Client: The target is Protein-tyrosine-phosphatase from Cyprinidae, possibly one domain of it; the binder is a nanobody. Residues are numbered sequentially along each chain.
Target sequence: MPNLQLTRLVCQPFPSMRVSTLRVPVYDDPQEDLYKYFDRCADAIASEAERGGRTVVYCKNGRSRSATVCVAYLMKHQGLTLTDAFQVVKSARSVVEPNPGFWTQLEQYEQELKIRRLASHRSNLSPL
Starting nanobody sequence: QVQLVESGGGLVQAGGSLRLSCAASGFTTPINSIHWYRQAPGKEREWVAAILLRYGRTHYADSVKGRFTISRDNAKNTVYLQMNSLKPEDTAVYYCNVFNVKLYNSPYHYWGQGTQVTVSS

Folding the sequences together gives this model.
Amino acid sequence: MPNLQLTRLVCQPFPSMRVSTLRVPVYDDPQEDLYKYFDRCADAIASEAERGGRTVVYCKNGRSRSATVCVAYLMKHQGLTLTDAFQVVKSARSVVEPNPGFWTQLEQYEQELKIRRLASHRSNLSPL
Amino acid sequence: QVQLVESGGGLVQAGGSLRLSCAASGFTTPINSIHWYRQAPGKEREWVAAILLRYGRTHYADSVKGRFTISRDNAKNTVYLQMNSLKPEDTAVYYCNVFNVKLYNSPYHYWGQGTQVTVSS
């Protein structure tokens, strides 16, 4: 099945672990659109982390789709550059290699995040 | 209007070399990446190589690593695929593909017409 999943794990203090799942129906193919899911996936991971929970991000091989989403999260919510975010993910799992379509989408996402931050800054300097 | 023109295909003996070109024109926004795909008779189209134009990052399918090199001409929107040590299994129609990502929109692709590469034993 050609799916990327984010499984959000919330550790409860007593015997049960609550699980919620976000499914992202994409193949690991350079033509696939993962870009439209970047914000939603990154925000889901960040929201769970704010609650003290953990998120497992996985796909069939754990090499491309899941790595791409993890990099997007690090860029958006931890402020890392694409290069630095990728190194964090790569050091945790040495086989990761987003396919070139996803890498193209990550490069554009980095530029988009820069634009958003600049627009927010210009809004704070708003003219009359 | 958007145009992608492949050239450089032909017949070559195994072990030989070919250089494919993809000339892109008519794009209103900067191109994000250019890819080469190939399709052999009776097989699905497969990805071969890519160059990401912002920083020049290149990617290759495992089946062509060390034999193929993708590059670009900075003076033109032209991308090349240098194919060395060609094998009969490299025989296919080779397609150029432009991949563009725009904010808040789906990524989109443009395809060339293809150029035939035939590698004889």
Structures and binding effects alike are computed by prediction models, not measured in a laboratory. In the first step, does Leu52→Gly/Phe99→Val favour binding or disfavour it?

Consultant: Disfavours it, by prediction. In the parent sequence, Leu52 in CDR2 packs against target Trp103, Thr104 and Glu107, while Phe99 in CDR3 covers Gly101, Thr104 and Gln105. Gly52 loses its steady contacts and Val99 only grazes Thr104. The likely reason is lost hydrophobic bulk, though the pair can't be separated. The parent stays.

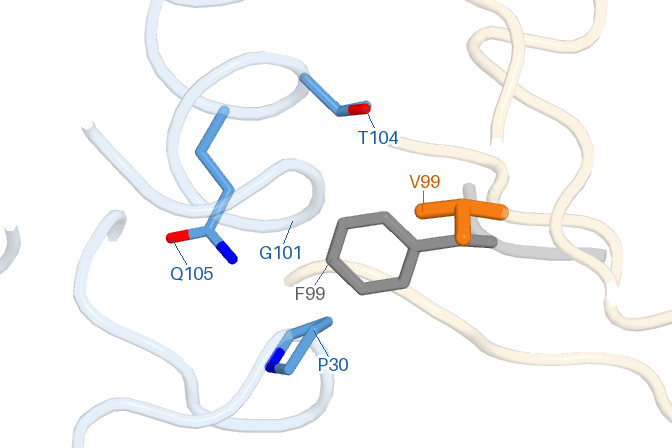
Binder Phe99→Val, with the old side chain gray, the new one orange and target Pro30, Gly101, Thr104 and Gln105 blue. Throughout, dashed lines are the polar contacts of just the one model drawn; some don't hold up in repeat predictions, and the text doesn't count them.

Client: How does Ser33→Ala/Tyr55→Ala look for binding?

Consultant: Poor; predicted binding deteriorates badly against the parent, which is kept. Ser33 in CDR1 hydrogen-bonds to target Thr104, and Tyr55 in CDR2 packs on Glu107 and hydrogen-bonds to Gln111. Alanine's side chain can make neither hydrogen bond, which probably matters here. The model finds no trustworthy placement for the variant, so its new contacts can't be read.

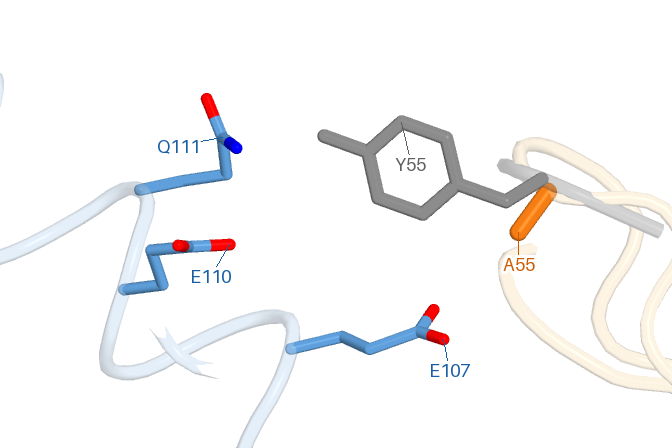
Binder Tyr55→Ala, laid onto the earlier design's pose, near target Glu107, Glu110 and Gln111.

Client: Should Asn32→Gly/Phe99→Asn be avoided?

Consultant: Yes, predicted binding drops sharply, and the parent stands. Asn32 in CDR1 packs on target Thr104 and hydrogen-bonds to Gln108; glycine has no side chain to do either. At position 99, a polar side chain replaces the aromatic one against Gly101, Thr104 and Gln105. Both changes plausibly hurt, but the model gives no dependable pose to apportion the loss.

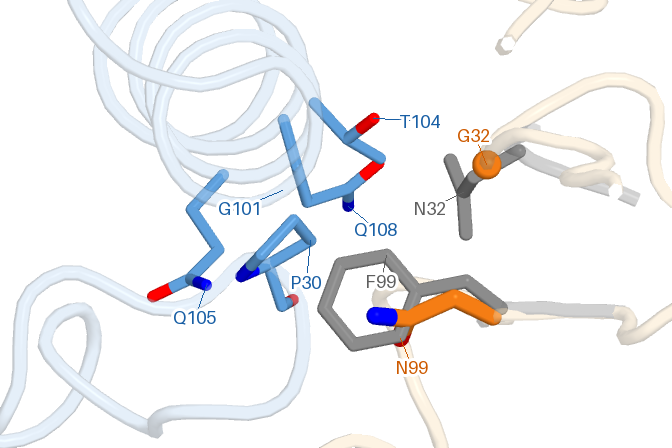
Binder Asn32→Gly and Phe99→Asn, laid onto the earlier design's pose, near target Pro30, Gly101, Thr104, Gln105 and Gln108.

Client: Does Thr58→Leu/Asn105→Arg sacrifice binding strength?

Consultant: No, predicted strength improves, so both substitutions carry forward into a new parent. The contacts explain little. Position 58 in CDR2 has no steady target contact before or after. Arg105 in CDR3 makes only a glancing contact with target Asp33, where opposite charges may help a little. Ala50 even loses its packing on Pro100.

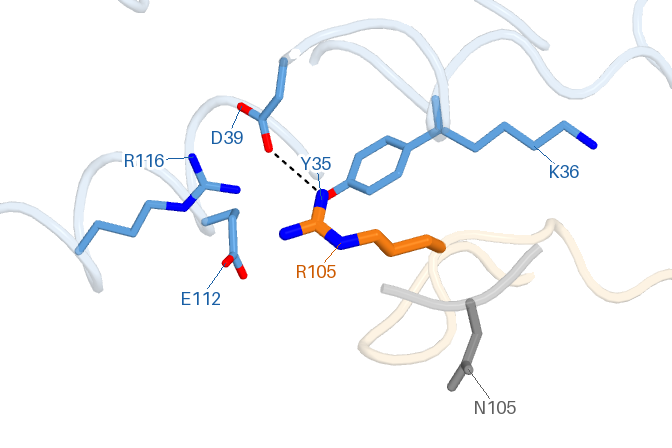
Binder Asn105→Arg near target Tyr35, Lys36, Asp39, Glu112 and Arg116.

Client: Would you keep the Leu52→Tyr/Tyr55→Gln/Val101→Ser variant or drop it?

Consultant: Drop it; predicted binding suffers heavily against the new parent. Leu52 packs on target Trp103, Thr104 and Glu107, Tyr55 on Glu107, and Val101 in CDR3 on Tyr35, Gln105 and Gln108. Two of the three changes swap a hydrophobic or aromatic surface for a polar one, a probable cost. With no reliable pose, the individual shares stay unknown.

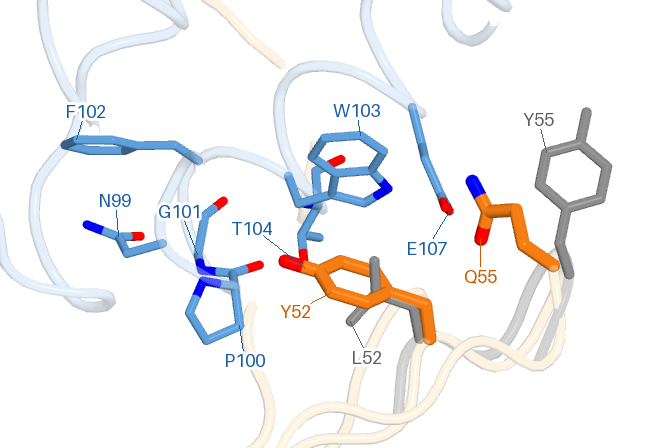
Binder Leu52→Tyr and Tyr55→Gln, laid onto the earlier design's pose, near target Asn99, Pro100, Gly101, Phe102, Trp103, Thr104 and Glu107.

Client: Will Ser33→Gly/Arg57→Asn let the binder engage the target more strongly?

Consultant: No, far less strongly, according to the prediction; the parent is unchanged. Glycine cannot replace the side-chain hydrogen bond from Ser33 to target Thr104. Arg57 in CDR2 lies against Trp103, and asparagine is shorter and uncharged, so it probably covers that ring less well. The variant's own contacts are too uncertain to confirm this.

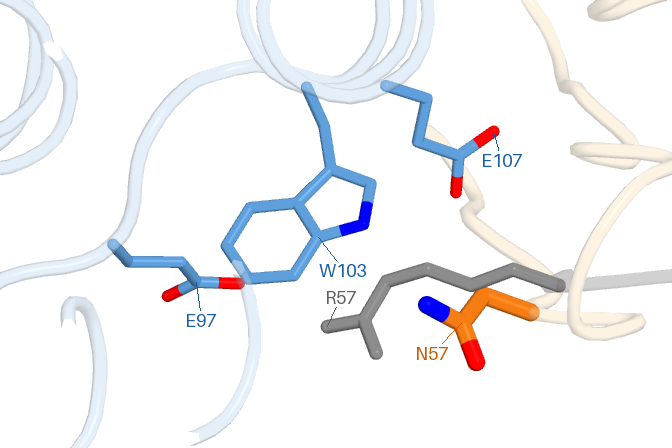
Binder Arg57→Asn near target Glu97, Trp103 and Glu107.

Client: Does Arg57→Ile/Phe99→Arg/Leu103→Ile favour binding or disfavour it?

Consultant: Strongly disfavours it, the model predicts, so the parent remains. Arg57 gives up its charge beside target Trp103, while Phe99 gains one where an aromatic ring had packed on Gly101, Thr104 and Gln105. That reversal of character is a plausible cause. Leu103 in CDR3 only brushes Glu112, so its part is harder to judge, and no firm pose emerges to help.

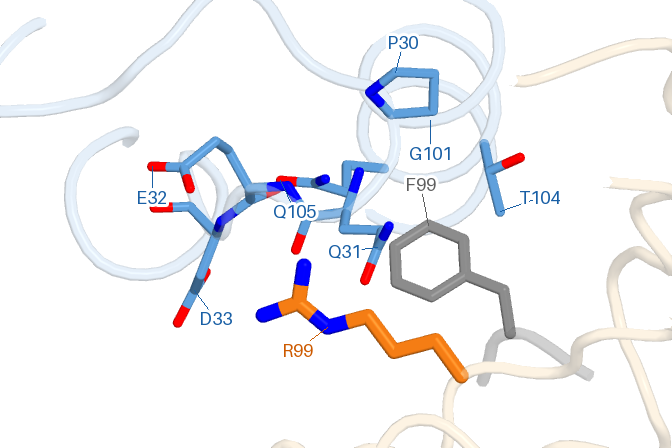
Binder Phe99→Arg, laid onto the earlier design's pose, near target Pro30, Gln31, Glu32, Asp33, Gly101, Thr104 and Gln105.

Client: How does Ser33→Gly/Arg57→His look for binding?

Consultant: Poor; binding is predicted to deteriorate severely, and the parent holds. Ser33 again loses the side chain that bonds to target Thr104. Histidine brings an aromatic ring to Trp103 but is shorter than arginine and usually uncharged, so it may be an inadequate stand-in. The two effects can't be told apart.

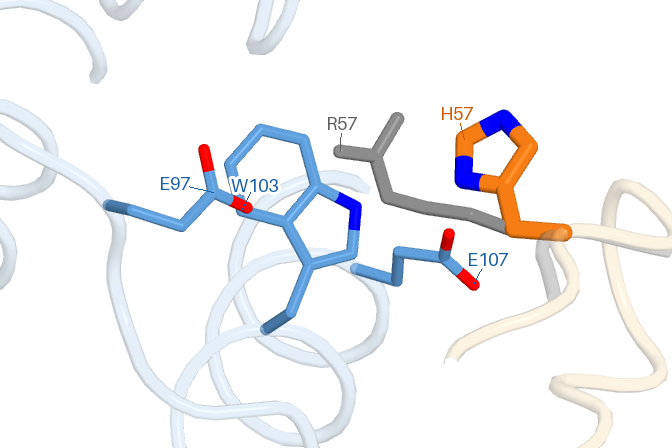
Binder Arg57→His, laid onto the earlier design's pose, near target Glu97, Trp103 and Glu107.

Client: Should Arg57→Phe/Arg105→Asp be avoided?

Consultant: Yes, predicted binding drops steeply, and the parent keeps its place. Arg105, which lightly touches target Asp33, becomes an acid, so like charges would probably repel. Phe57 could offer Trp103 an aromatic surface but not arginine's charge. Without a credible pose, neither change can be blamed alone.

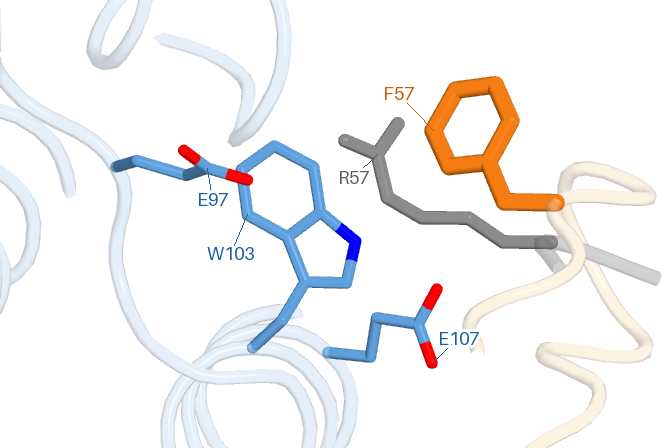
Binder Arg57→Phe near target Glu97, Trp103 and Glu107.

Client: Does Ser33→Tyr/Leu52→Ile/Phe99→Ile sacrifice binding strength?

Consultant: Yes, much strength is sacrificed in the prediction, and the parent stays. Small Ser33 sits against target Thr104, so bulky tyrosine may not fit there. Ile52 and Ile99 stay hydrophobic, so loss of greasy character can't be the explanation for them. The model doesn't resolve how the variant would sit, leaving the three effects entangled.

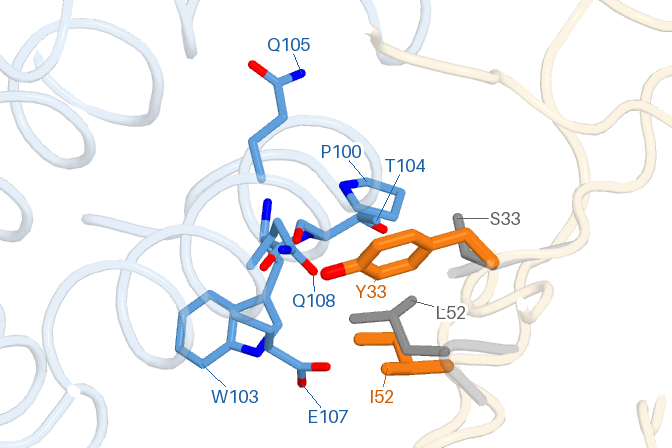
Binder Ser33→Tyr and Leu52→Ile, laid onto the earlier design's pose, near target Pro100, Trp103, Thr104, Gln105, Glu107 and Gln108.

Client: Would you keep the Phe99→Trp/Val101→Leu variant or drop it?

Consultant: Drop it; predicted binding suffers greatly beside the parent. Phe99 packs on target Gly101, Thr104 and Gln105, and Val101 on Tyr35, Gln105 and Gln108. Both replacements remain hydrophobic but are larger, so crowding is a reasonable suspicion. It is only that, since the new pose is unreliable.

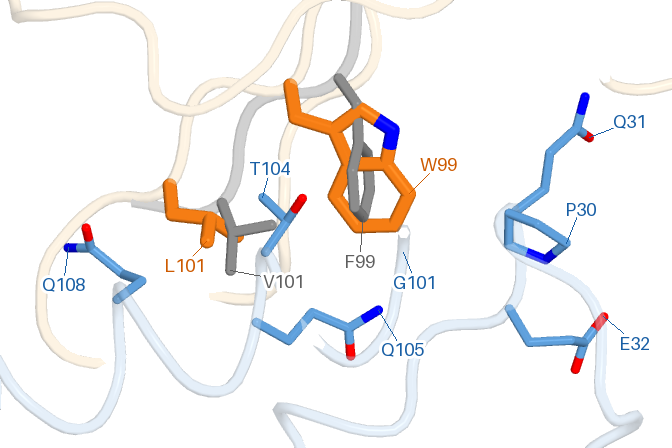
Binder Phe99→Trp and Val101→Leu near target Pro30, Gln31, Glu32, Gly101, Thr104, Gln105 and Gln108.

Client: Will Leu52→Tyr/Lys102→Leu/His109→Thr let the binder engage the target more strongly?

Consultant: No, much less strongly, by the model's estimate; the parent is retained. Leu52 loses its place against target Trp103, Thr104 and Glu107 to a larger, more polar residue. In CDR3, Lys102 merely skims Tyr35, whereas the His109 side chain packs on Gln31 and hydrogen-bonds to its backbone. Threonine's smaller side chain may reach Gln31 less well, but the trio can't be untangled.

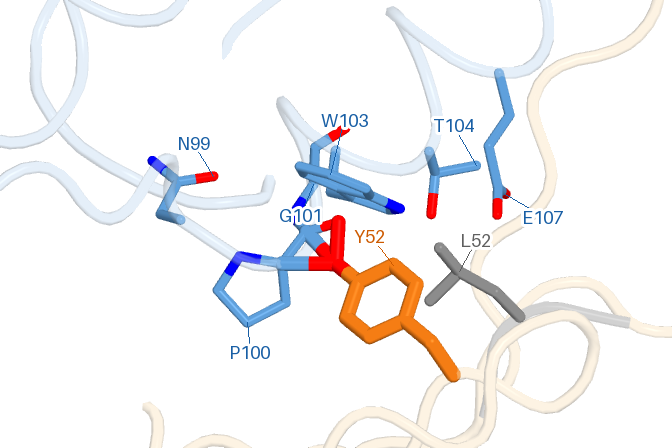
Binder Leu52→Tyr near target Asn99, Pro100, Gly101, Trp103, Thr104 and Glu107.

Client: Does Tyr55→Ala/His59→Ser favour binding or disfavour it?

Consultant: Disfavours it by a wide margin, in prediction, and the parent is kept. Tyr55 packs on target Glu107 and hydrogen-bonds to Gln111; His59, also in CDR2, packs on Pro100 and Trp103. Both replacements are small and lack a ring, so lost aromatic surface is the likely cost, in unknown shares.

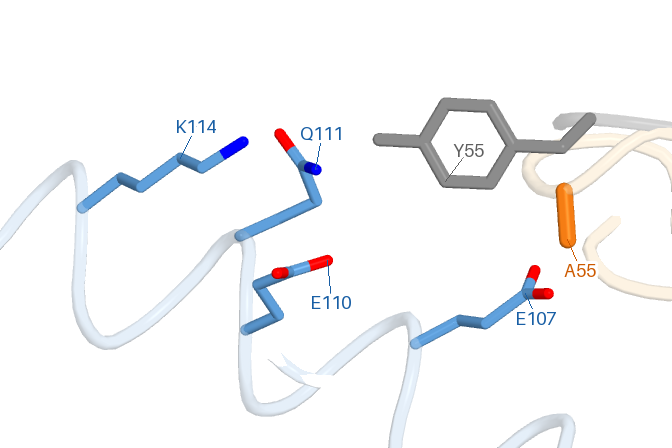
Binder Tyr55→Ala, laid onto the earlier design's pose, near target Glu107, Glu110, Gln111 and Lys114.

Client: How does Arg57→Leu/Pro107→Glu look for binding?

Consultant: Poor; predicted binding deteriorates markedly, so the parent stands. Pro107 in CDR3 packs on target Asp33, and glutamate would set a negative charge near another. Leu57 lacks the charge and length that arginine brings to Trp103. Either could be responsible, and the modelled pose is too doubtful to decide.

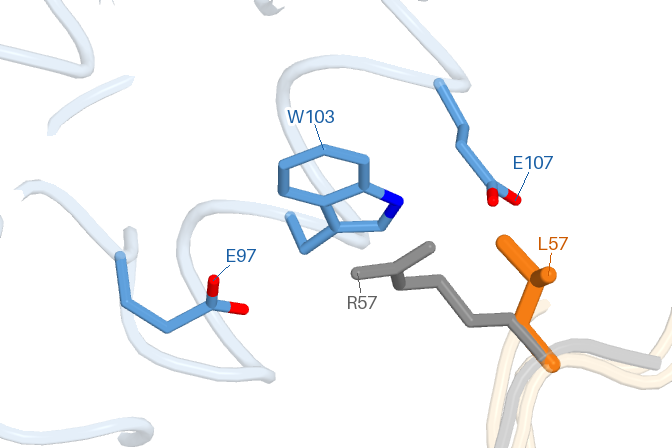
Binder Arg57→Leu, laid onto the earlier design's pose, near target Glu97, Trp103 and Glu107.

Client: Should Arg54→Leu/Lys102→Pro/Ser106→Gly be avoided?

Consultant: No, it boosts predicted binding, and all three carry forward into a new parent. Leu54 in CDR2 still packs on target Gln111, so arginine's charge seems dispensable there. In CDR3, Pro102 lightly touches Gln108 instead of Tyr35, and Gly106 gives up a faint contact with Asp33. The backbone of Val101 gains a hydrogen bond to Gln108, though Asn32 stops packing on Thr104. Which substitution helps is unclear.

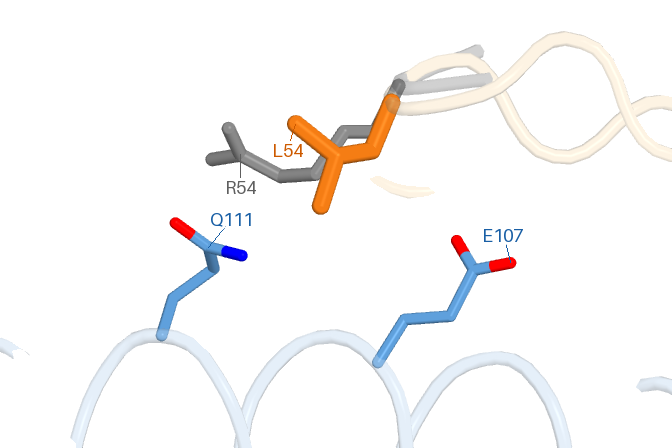
Binder Arg54→Leu near target Glu107 and Gln111.

Client: Does Ile34→Val/Phe99→Leu/Tyr104→Phe sacrifice binding strength?

Consultant: No, strength is roughly preserved in the prediction, but with no gain the parent stays. Leu99 keeps its packing on target Gly101 and Thr104 but loses Gln105. Phe104 in CDR3 packs on Glu112 and Ile115, which Tyr104 only skimmed, and its backbone hydrogen-bonds to Glu112. Meanwhile Leu52 loses Thr104 and Glu107, so gains and losses may offset. Position 34 in CDR1 has no steady target contact either way.

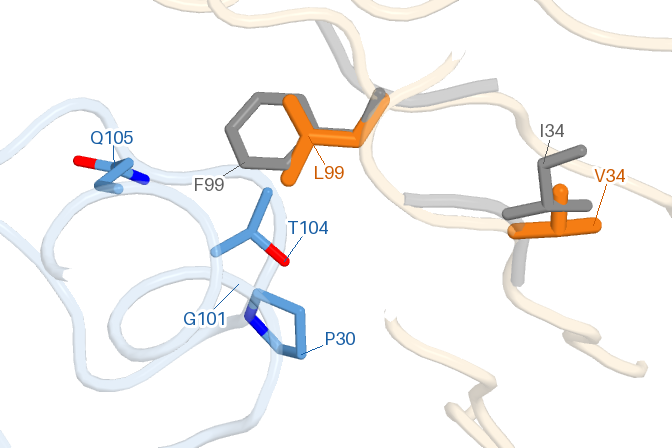
Binder Ile34→Val and Phe99→Leu near target Pro30, Gly101, Thr104 and Gln105.

Client: Would you keep the Phe99→Leu/Tyr104→Phe variant, with Ile34 left alone, or drop it?

Consultant: Either way; predicted binding doesn't shift appreciably, so the parent remains. Leu99 again holds target Gly101 and Thr104 without Gln105, and Phe104 packs on Glu112. Leu54 gains Glu107 while Leu52 loses Thr104. Leucine is probably hydrophobic enough to serve at 99. Since the result matches the previous step, Ile34→Val appears to make little difference.

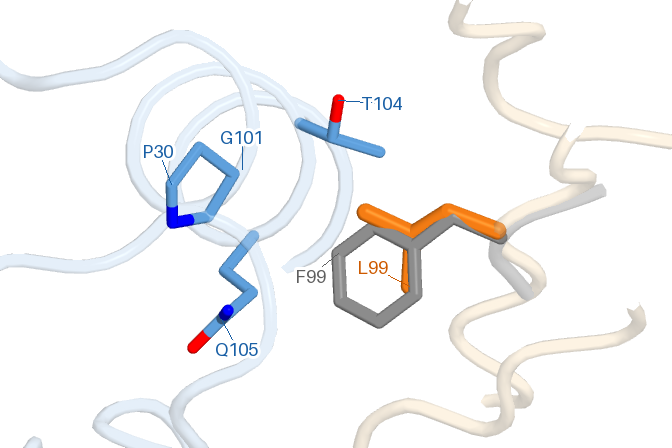
Binder Phe99→Leu near target Pro30, Gly101, Thr104 and Gln105.

Client: That was the last step. Which design stands best overall?

Consultant: The parent sequence carrying Arg54→Leu, Thr58→Leu, Lys102→Pro, Asn105→Arg and Ser106→Gly. It is predicted to bind far better than the starting design.
Final nanobody sequence: QVQLVESGGGLVQAGGSLRLSCAASGFTTPINSIHWYRQAPGKEREWVAAILLLYGRLHYADSVKGRFTISRDNAKNTVYLQMNSLKPEDTAVYYCNVFNVPLYRGPYHYWGQGTQVTVSS

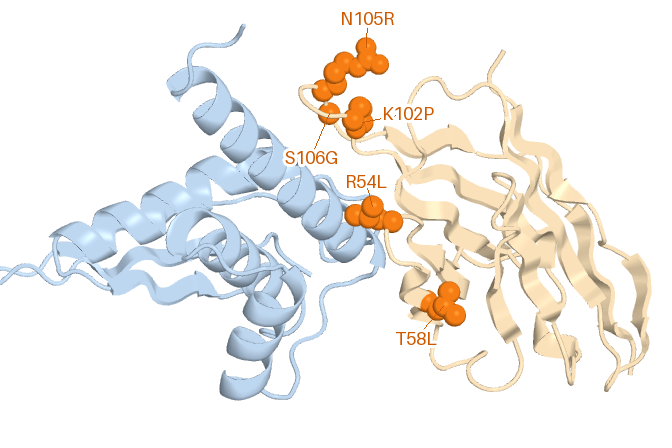
The whole final complex, with the target pale blue, the binder pale orange and side chains that differ from the start shown as orange spheres.

Client: What does this target want from a binder?

Consultant: The predictions favour a hydrophobic core ringed by specific polar contacts. Leu52 and Phe99 cover target Trp103, Thr104 and neighbouring residues. Every replacement tried at 52 accompanies a loss; at 99, only leucine holds level, while smaller, larger, polar and charged choices all sit in weaker variants. Val101, against Tyr35, Gln105 and Gln108, is best left alone too.

Around that core, they favour a small hydroxyl residue at Ser33 for Thr104, Asn32 for Gln108, and an aromatic Tyr55 that can also hydrogen-bond to Glu110 and Gln111. Arg57 against Trp103 looks hard to replace, as five different uncharged or weakly basic substitutes all appear in much weaker variants. His59 and His109 also seem worth keeping, on thinner evidence.

Near Asp33, the predictions argue against adding acids: Arg105 and Pro107 are the safer choices. At position 54, a hydrophobic leucine suffices against Gln111. Because substitutions always came in groups, these are leanings about each position, not isolated proofs.